# Side-chain replacements in a minibinder against a DUF4304 protein

The target was a DUF4304 domain-containing protein from the PVC group of bacteria, and the binder was a helical miniprotein of 64 residues.

Target sequence: MSTAPLFQLKDCNLALMATGISAESLQELRDRLYEVPIGSLYYHFWGGRLRVSFVHPEYHNDFAFWAHTALHDEILTERFSIIDPTEYGDLEDLRRRVIDVIEERLDESEFVAWSRKEQKFHFLRSITIVYDLELKTTTPIDLKQWVEKMTPTTIFYHFIDARRRTKEHFDDFSLWLSEFGDQYKELIGKIRKIDPYFLTLSEIRSKLNKLFEEHL

Starting design: MTEEEFFLKMLAIIKESNGSPDPAEINDRLIELAKEYGYDDYEEVIEKLKKFVKENASLFKSRQ

Backbone model:
């Protein structure tokens, strides 16, 4: 009797939550970063991906956006912009990195940059609502047919959110394929090389589609 | 409005918010809708909403 591994297709939405915490200056942002829930770090780096799923954003995280638009500090903007959250397996290390960037910038300047009241940084977080689409397979060829039609939120759930929710910190596709032994080893390696952060969700889907066409 | 209708309305607004340039404004709308229905604790409502979605999967299976 076959016990072939099952892939269950799911979708998601992010329910946004205000933390009630905000900052009007760079010093205050640094201070608040110590106290915000860790989910706020996740949201402000990753949540914007759903807003711009097929267009490259000018700023890849909310800290860079705020530094540019509210503080008018292009040095800080550049330093925030290059932070790649995938380099931090623990979100607390990401929190530390953001704080370190701020502290270095504060040490370089004797001026305290303030935002206007309307341009405060508001710390948000999100709760993921997961939808079971009741679409299941034990056959990798089905992914080939499915991936072309996946919505941005389905790609987000299985490719991005999976990295946080699985203990292996990989996407759902490559983890499932690995359950078939060595058969898909080359495909798995290529999936895991796809940049999850600096590509749009549409570009990630396109790269997955190409790989599935080539290997399935 | 029934509780099912309330949760479905909340989900529709949440879905709209994922593509919105102003997520904080939409979060305020959700908080006010929850208060109008009788919930003062928004996080509690969201946890109930997650449970509703899990328990009523058949309502959502054709979304793709």
């Amino acid at each position: 009797m076959s016990t072939a591994p099952l892939f269950q297709l799911k979708d998601c939405n992010l329910a946004l939550m205000a933390t009630g915490i905000s900052a009007e200056s760079l010093q205050e942002l640094r201070d608040r970063l110590y106290e915000v829930p860790i989910g706020s770090l996740y949201y402000h780096f990753w949540g914007g991906r759903l807003r711009v799923s097929f267009v490259h954003p000018e700023y890849h995280n909310d800290f860079a956006f705020w530094a540019h638009t509210a503080l008018h500090d292009e040095i800080l903007t550049e330093r925030f912009s290059i932070i790649d959250p995938t380099e931090y397996g623990d979100l607390e290390d990401l929190r530390r990195r953001v704080i370190d960037v701020i502290e270095e910038r504060l040490d370089e300047s004797e001026f305290v940059a303030w935002s206007r009241k309307e341009q405060k940084f508001h710390f948000l977080r999100s709760i993921t609502i997961v939808y079971d689409l009741e679409l299941k397979t034990t056959t990798p060829i089905d992914l080939k047919q499915w991936v072309e039609k996946m919505t941005p939120t389905t790609i987000f759930y299985h490719f991005i959110d999976a990295r946080r929710r699985t203990k292996e910190h990989f996407d759902d596709f490559s983890l499932w394929l690995s359950e078939f032994g060595d058969q898909y080893k080359e495909l798995i390696g290529k999936i895991r090389k796809i940049d999850p952060y600096f590509l749009t969700l549409s570009e990630i889907r396109s790269k997955l589609n190409k790989l599935f066409e080539e290997h399935l | 409005m029934t509780e099912e209708e309330f949760f479905l309305k909340m989900l529709a607004i949440i879905k709209e918010s994922n593509g919105s340039p102003d997520p904080a404004e939409i979060n305020d709308r959700l908080i006010e809708l929850a208060k109008e229905y009788g919930y003062d604790d928004y996080e509690e409502v969201i946890e109930k909403l997650k449970k509703f979605v899990k328990e009523n999967a058949s309502l959502f299976k054709s979304r793709q």

The starting design lay across the target's strands. In binder helix 1, L11 rested against target I129 and Y131, I14 touched target A15, and N18 hydrogen-bonded to target N13 and the L14 backbone. P23, in helix 2, met target L16. Helix 3 ran from target M17 past I127 and I129 to Y131, with binder E43 forming a salt bridge to target R125. Helix 4 and the tail lay by target Y131, L133 and E134.

Each design below was made from, and compared with, the best one so far, called the parent. All structures and binding effects were computed, so however plausible, they remain unmeasured predictions.

1. Q64R, at the binder's C-terminus, gave a predicted gain. Glutamine had only leaned against target L133, whereas arginine hydrogen-bonded to the backbone of target L133 and E134 and reached L135. Binder R63 also gained contact with target L133. The longer side chain, rich in hydrogen-bond donors, probably secured the tail to this loop. This design became the parent.

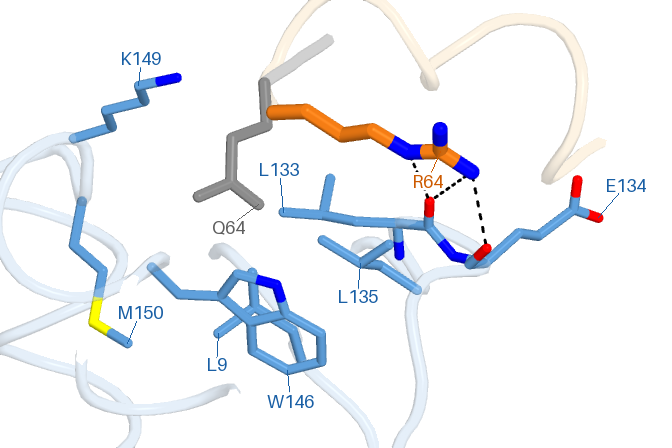
Q64R near target L133, E134 and L135, with the old side chain in gray, the new one in orange and target residues in blue. These views use one predicted model apiece and draw its polar contacts as dashes; the text goes by what most predictions agree on, which may be fewer bonds.

2. With L11F in helix 1, the design was expected to be a much weaker binder. Phenylalanine touched target I129 and Y131 as leucine had, but binder R63 lost its salt bridge to target D11, and binder N18 left target L50. The larger ring may have disturbed the surrounding fit. The parent stayed.

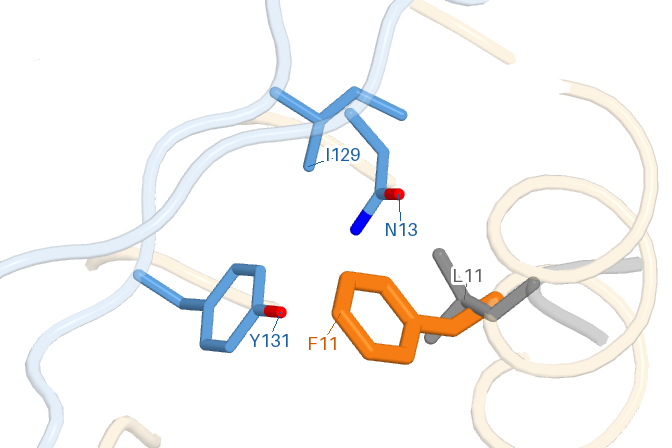
L11F beside target N13, I129 and Y131.

3. A24M, in helix 2, left predicted binding about the same. Alanine had grazed target L124, while methionine reached target A18 and H122. Binder R64, however, lost its hydrogen bonds to the target loop, so the changes may have offset each other. Methionine was not kept.

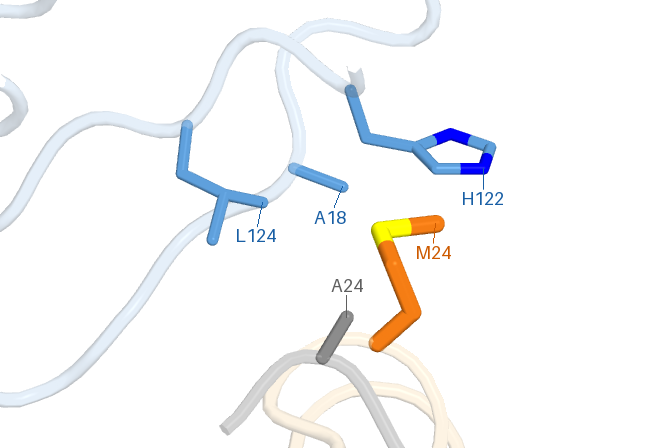
A24M with target A18, H122 and L124.

4. K15Q, in helix 1, made no appreciable predicted difference. Both side chains only brushed target N13, suggesting that the positive charge here mattered little. The parent retained lysine.

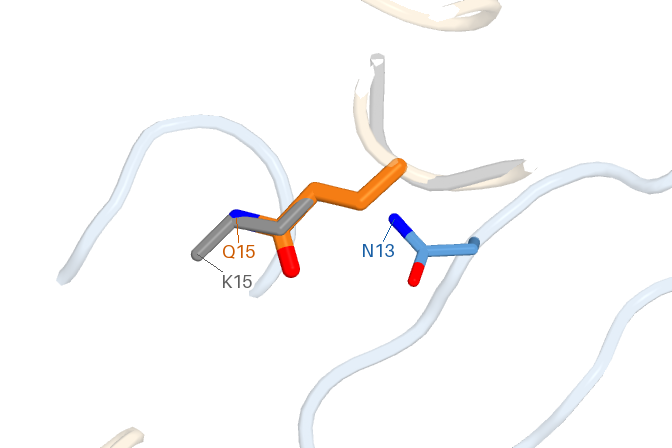
K15Q next to target N13.

5. The helix 4 replacement S58D was predicted to be roughly neutral. Serine had scarcely met target E134, and aspartate put a like charge near it. Any repulsion was apparently mild at this edge of the interface. Serine remained.

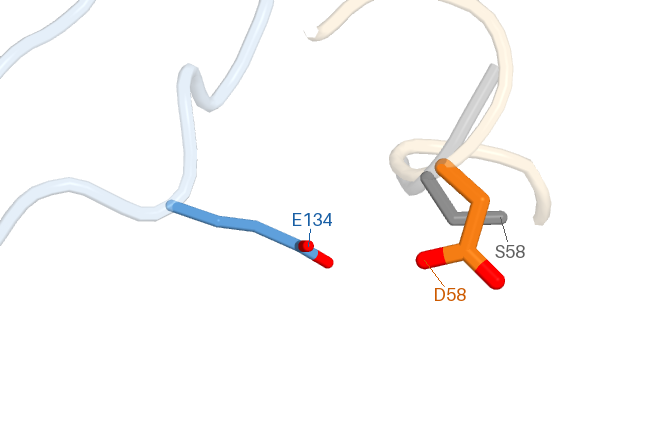
S58D and target E134.

6. P23V, in helix 2, brought a predicted loss. Valine kept proline's contact with target L16 and added L124, but binder N18 lost its hydrogen bonds to target N13 and L14 and its contact with L50. Proline's rigid ring may have helped position the nearby N18. Valine was rejected.

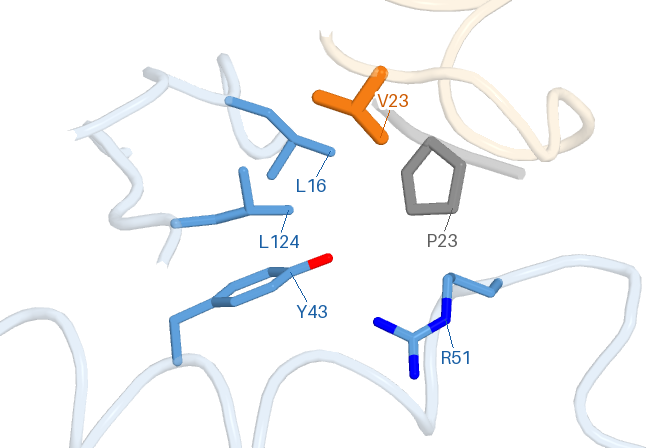
P23V among target L16, Y43, R51 and L124.

7. For I14V, in helix 1, the predicted loss was large. Isoleucine had touched target N13 and A15, but valine, one carbon smaller, reached only A15. Binder R63 also lost its bonds to target D11 and N13. The full bulk of isoleucine seemed necessary to seat this region, and the parent kept it.

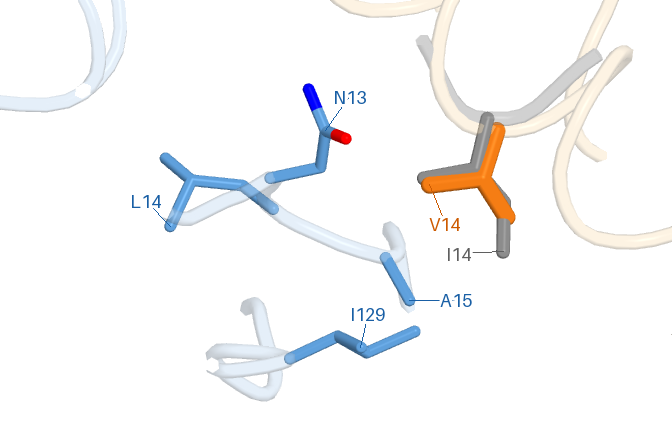
I14V against target N13, L14, A15 and I129.

8. The design carrying F60R in helix 4 was expected to bind far more weakly and was discarded. Phenylalanine had lain against target Y131, whereas arginine found no lasting partner, and binder R63 lost its hydrogen bond to target N13. A flexible, charged chain was probably a poor substitute for the nonpolar ring.

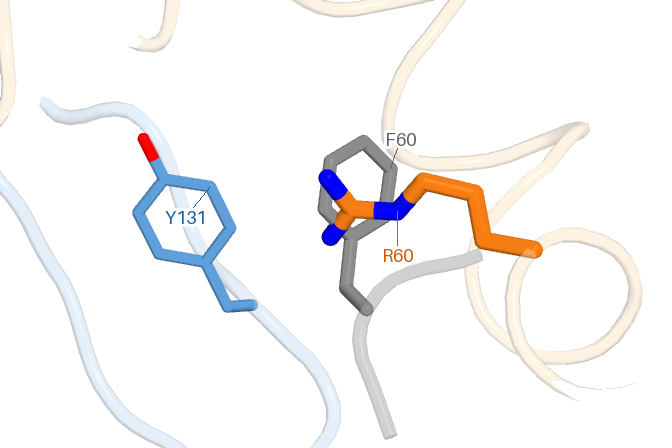
F60R by target Y131, with the old binder laid onto the new pose.

9. R63H, also in helix 4, produced a predicted loss and was not adopted. Arginine had formed a salt bridge with target D11, hydrogen-bonded to N13 and lain along Y131 and L133. Histidine held none of these contacts, presumably because it is shorter and mostly uncharged. Binder R64 lost its hydrogen bonds as well.

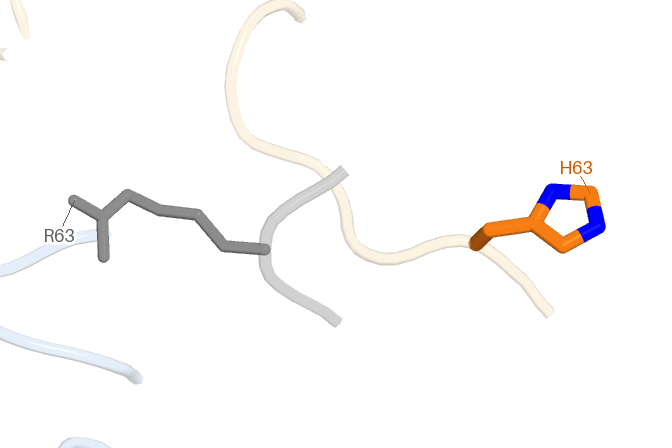
R63H, with the old binder laid onto the new pose and no target residue near enough to draw.

10. Predicted binding fell sharply with I14P in helix 1. The binder shifted, and proline met target L16 instead of N13 and A15. Helix 2 gained contacts with target A18 and H122, but binder N18 lost its hydrogen bonds to target N13 and L14. Proline lacks isoleucine's reach and a backbone NH, so it may have both left a gap and distorted the helix. The parent stood.

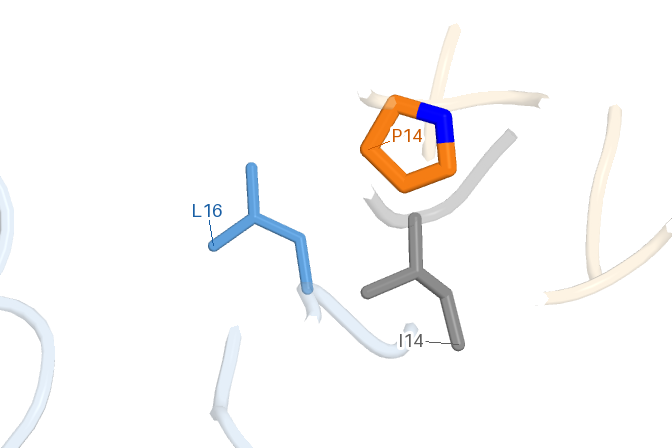
I14P near target L16, with the old binder laid onto the new pose.

11. A57K, in helix 4, was expected to make a weaker binder. Alanine had sat against target E134, while lysine formed a salt bridge with target D132. Meanwhile, binder R63 let go of target D11, N13 and Y131. The new ion pair apparently could not repay that disruption, and alanine stayed.

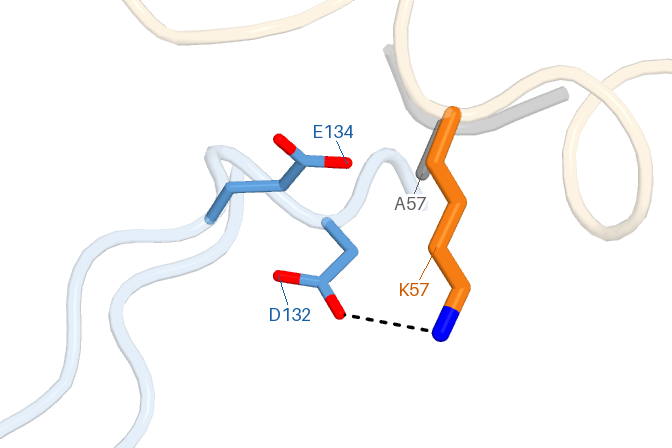
A57K alongside target D132 and E134.

12. A predicted loss followed R63L in helix 4, so it was set aside. Leucine nestled among target L9, L133, L135 and K149 but could not supply arginine's bonds to target D11 and N13. Together with the histidine result, this suggested that the position needed both reach and positive charge.

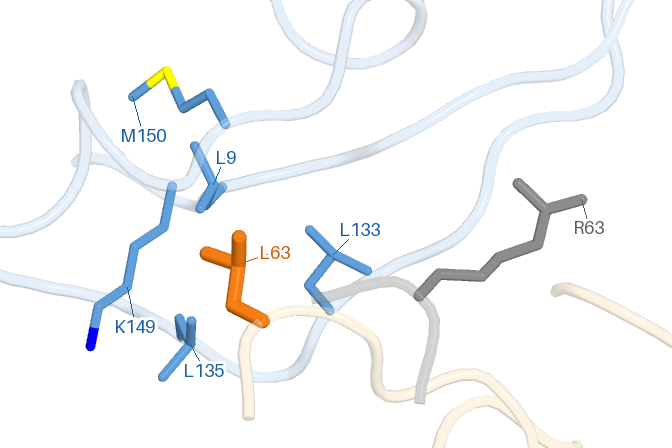
R63L with target L9, L133, L135 and K149, the old binder laid onto the new pose.

13. F60Y, in helix 4, caused a large predicted loss. The ring still met target Y131, but binder R63 lost its contacts with target D11, N13 and Y131. The added hydroxyl may have interfered with that polar cluster, so being aromatic was seemingly not enough. Phenylalanine was retained.

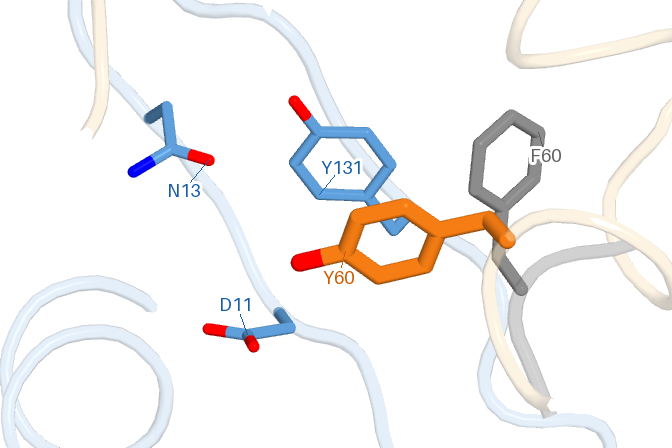
F60Y beside target D11, N13 and Y131.

14. With I14T in helix 1, the binder was expected to be far weaker. Threonine kept the contact with target A15 and hydrogen-bonded to target N13. Yet binder N18 lost its bond to the target L14 backbone, and binder R63 lost those to target D11 and N13. As with valine, a smaller side chain probably filled the space poorly. The parent was unchanged.

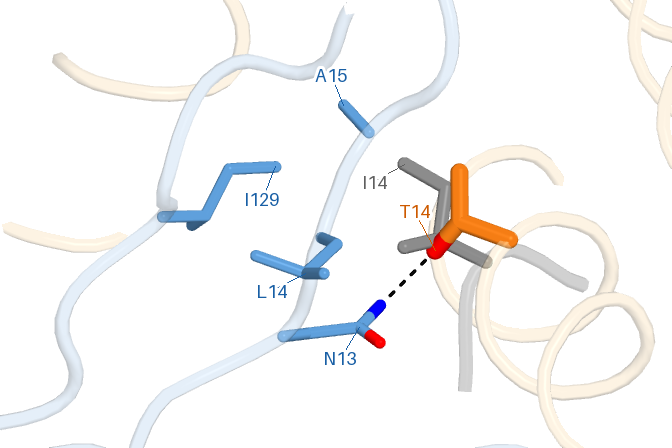
I14T with target N13, L14, A15 and I129.

15. A57H, in helix 4, led to a predicted loss and was dropped. Histidine added a hydrogen bond to alanine's contact with target E134, but binder R64 lost its bonds to the backbone of target L133 and E134. Both larger residues tried here thus appeared to unsettle one of the terminal arginines.

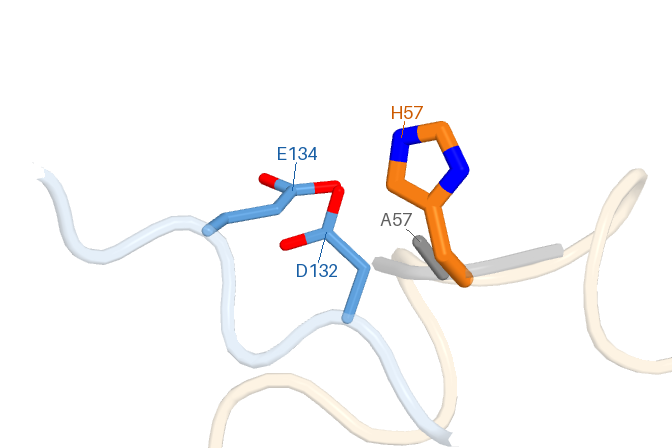
A57H facing target D132 and E134.

16. The helix 3 replacement K50F gave a severe predicted loss. Lysine had lain against target I127, probably through its flexible hydrocarbon stem. The phenylalanine variant could not be placed reliably on the target, so no contacts could explain the result. Lysine stayed.

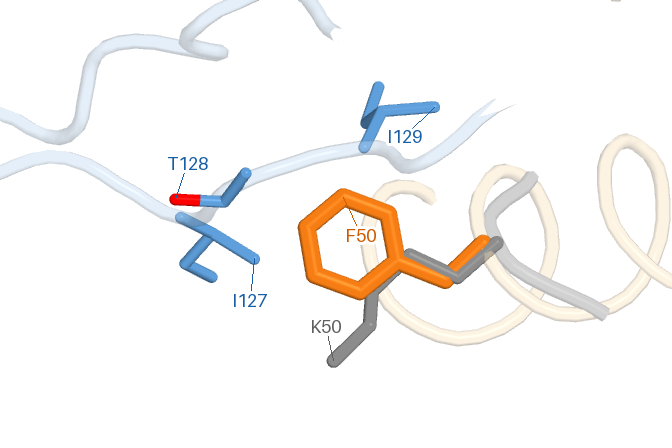
K50F with target I127, T128 and I129, the variant laid onto the earlier design's pose.

17. With Y42H in helix 3, the design was expected to be a stronger binder. Histidine rested against target M17, just as tyrosine had. Binder K61 gained contact with target E134, but that also occurred in several designs predicted to be weaker. The smaller ring may have fitted more easily, though the contacts did not explain the gain. This design became the parent.

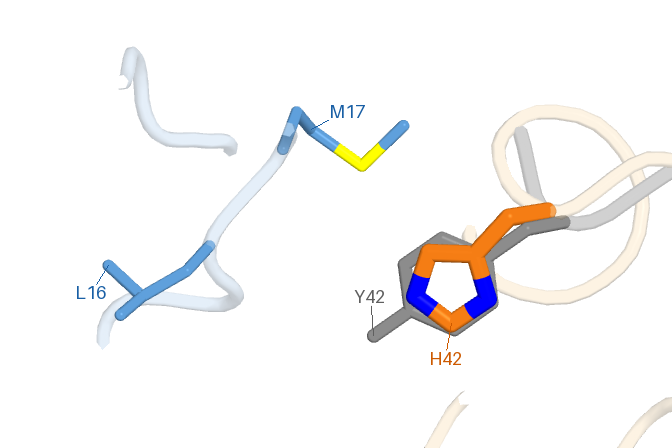
Y42H next to target L16 and M17.

18. F60Y, made in helix 4 of this new parent, gave a predicted loss. Tyrosine preserved the contact with target Y131, but binder R63 again lost its salt bridge to target D11, and binder N18 lost its hydrogen bond to target N13. The repeat supported the idea that the hydroxyl disturbed this cluster. It was not carried forward.

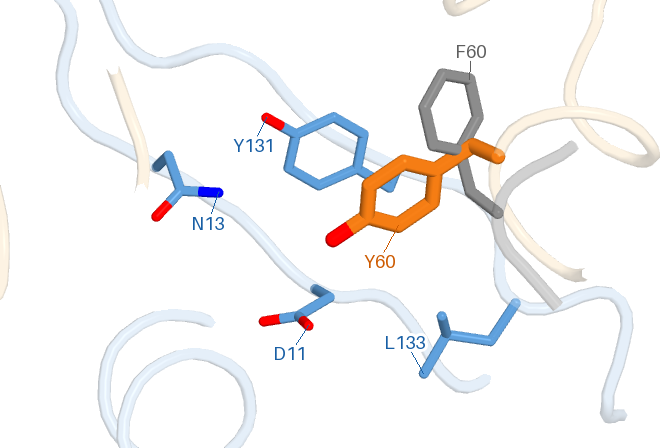
F60Y among target D11, N13, Y131 and L133.

The best design overall carried Q64R and Y42H. It was expected to be a stronger binder than the starting design, and its interface was modelled with confidence.

Final design: MTEEEFFLKMLAIIKESNGSPDPAEINDRLIELAKEYGYDDHEEVIEKLKKFVKENASLFKSRR

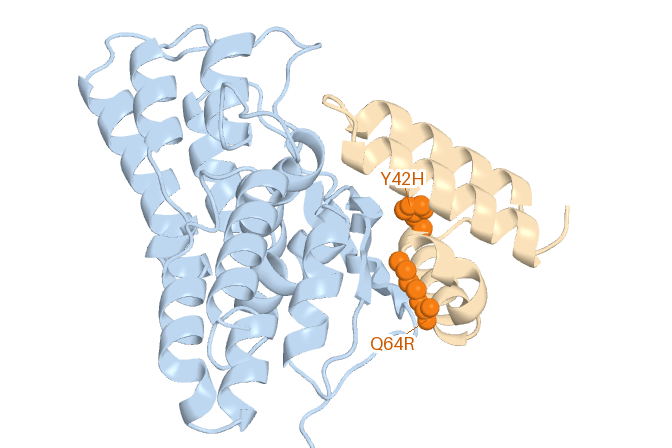
The whole final complex, with the target in pale blue, the binder in pale orange and the side chains that differ from the start as orange spheres.

Against this target, the predictions favor closely fitted nonpolar side chains over the strands: binder I14 on target A15, L11 and F60 on target Y131, and P23 on target L16. They also favor lysine over phenylalanine at binder position 50, along target I127 and I129, and histidine over tyrosine at position 42, on target M17. Binder I46, V53 and the salt-bridging E43 contributed contacts but were never varied.

The favored polar anchors are binder N18, bonded to target N13 and L14 though itself never replaced, and two long, positive side chains: R63 for target D11 and N13, and R64 for the backbone of the target loop. Binder positions 15, 24 and 58 tolerated the replacements tried.

The predictions argue against shrinking binder I14, enlarging L11 or A57, adding a hydroxyl or charge to F60, and giving up P23 or R63. A new local contact did not improve predicted binding when bonds made by binder N18, R63 or R64 were lost with it, so each replacement is best judged across the whole interface.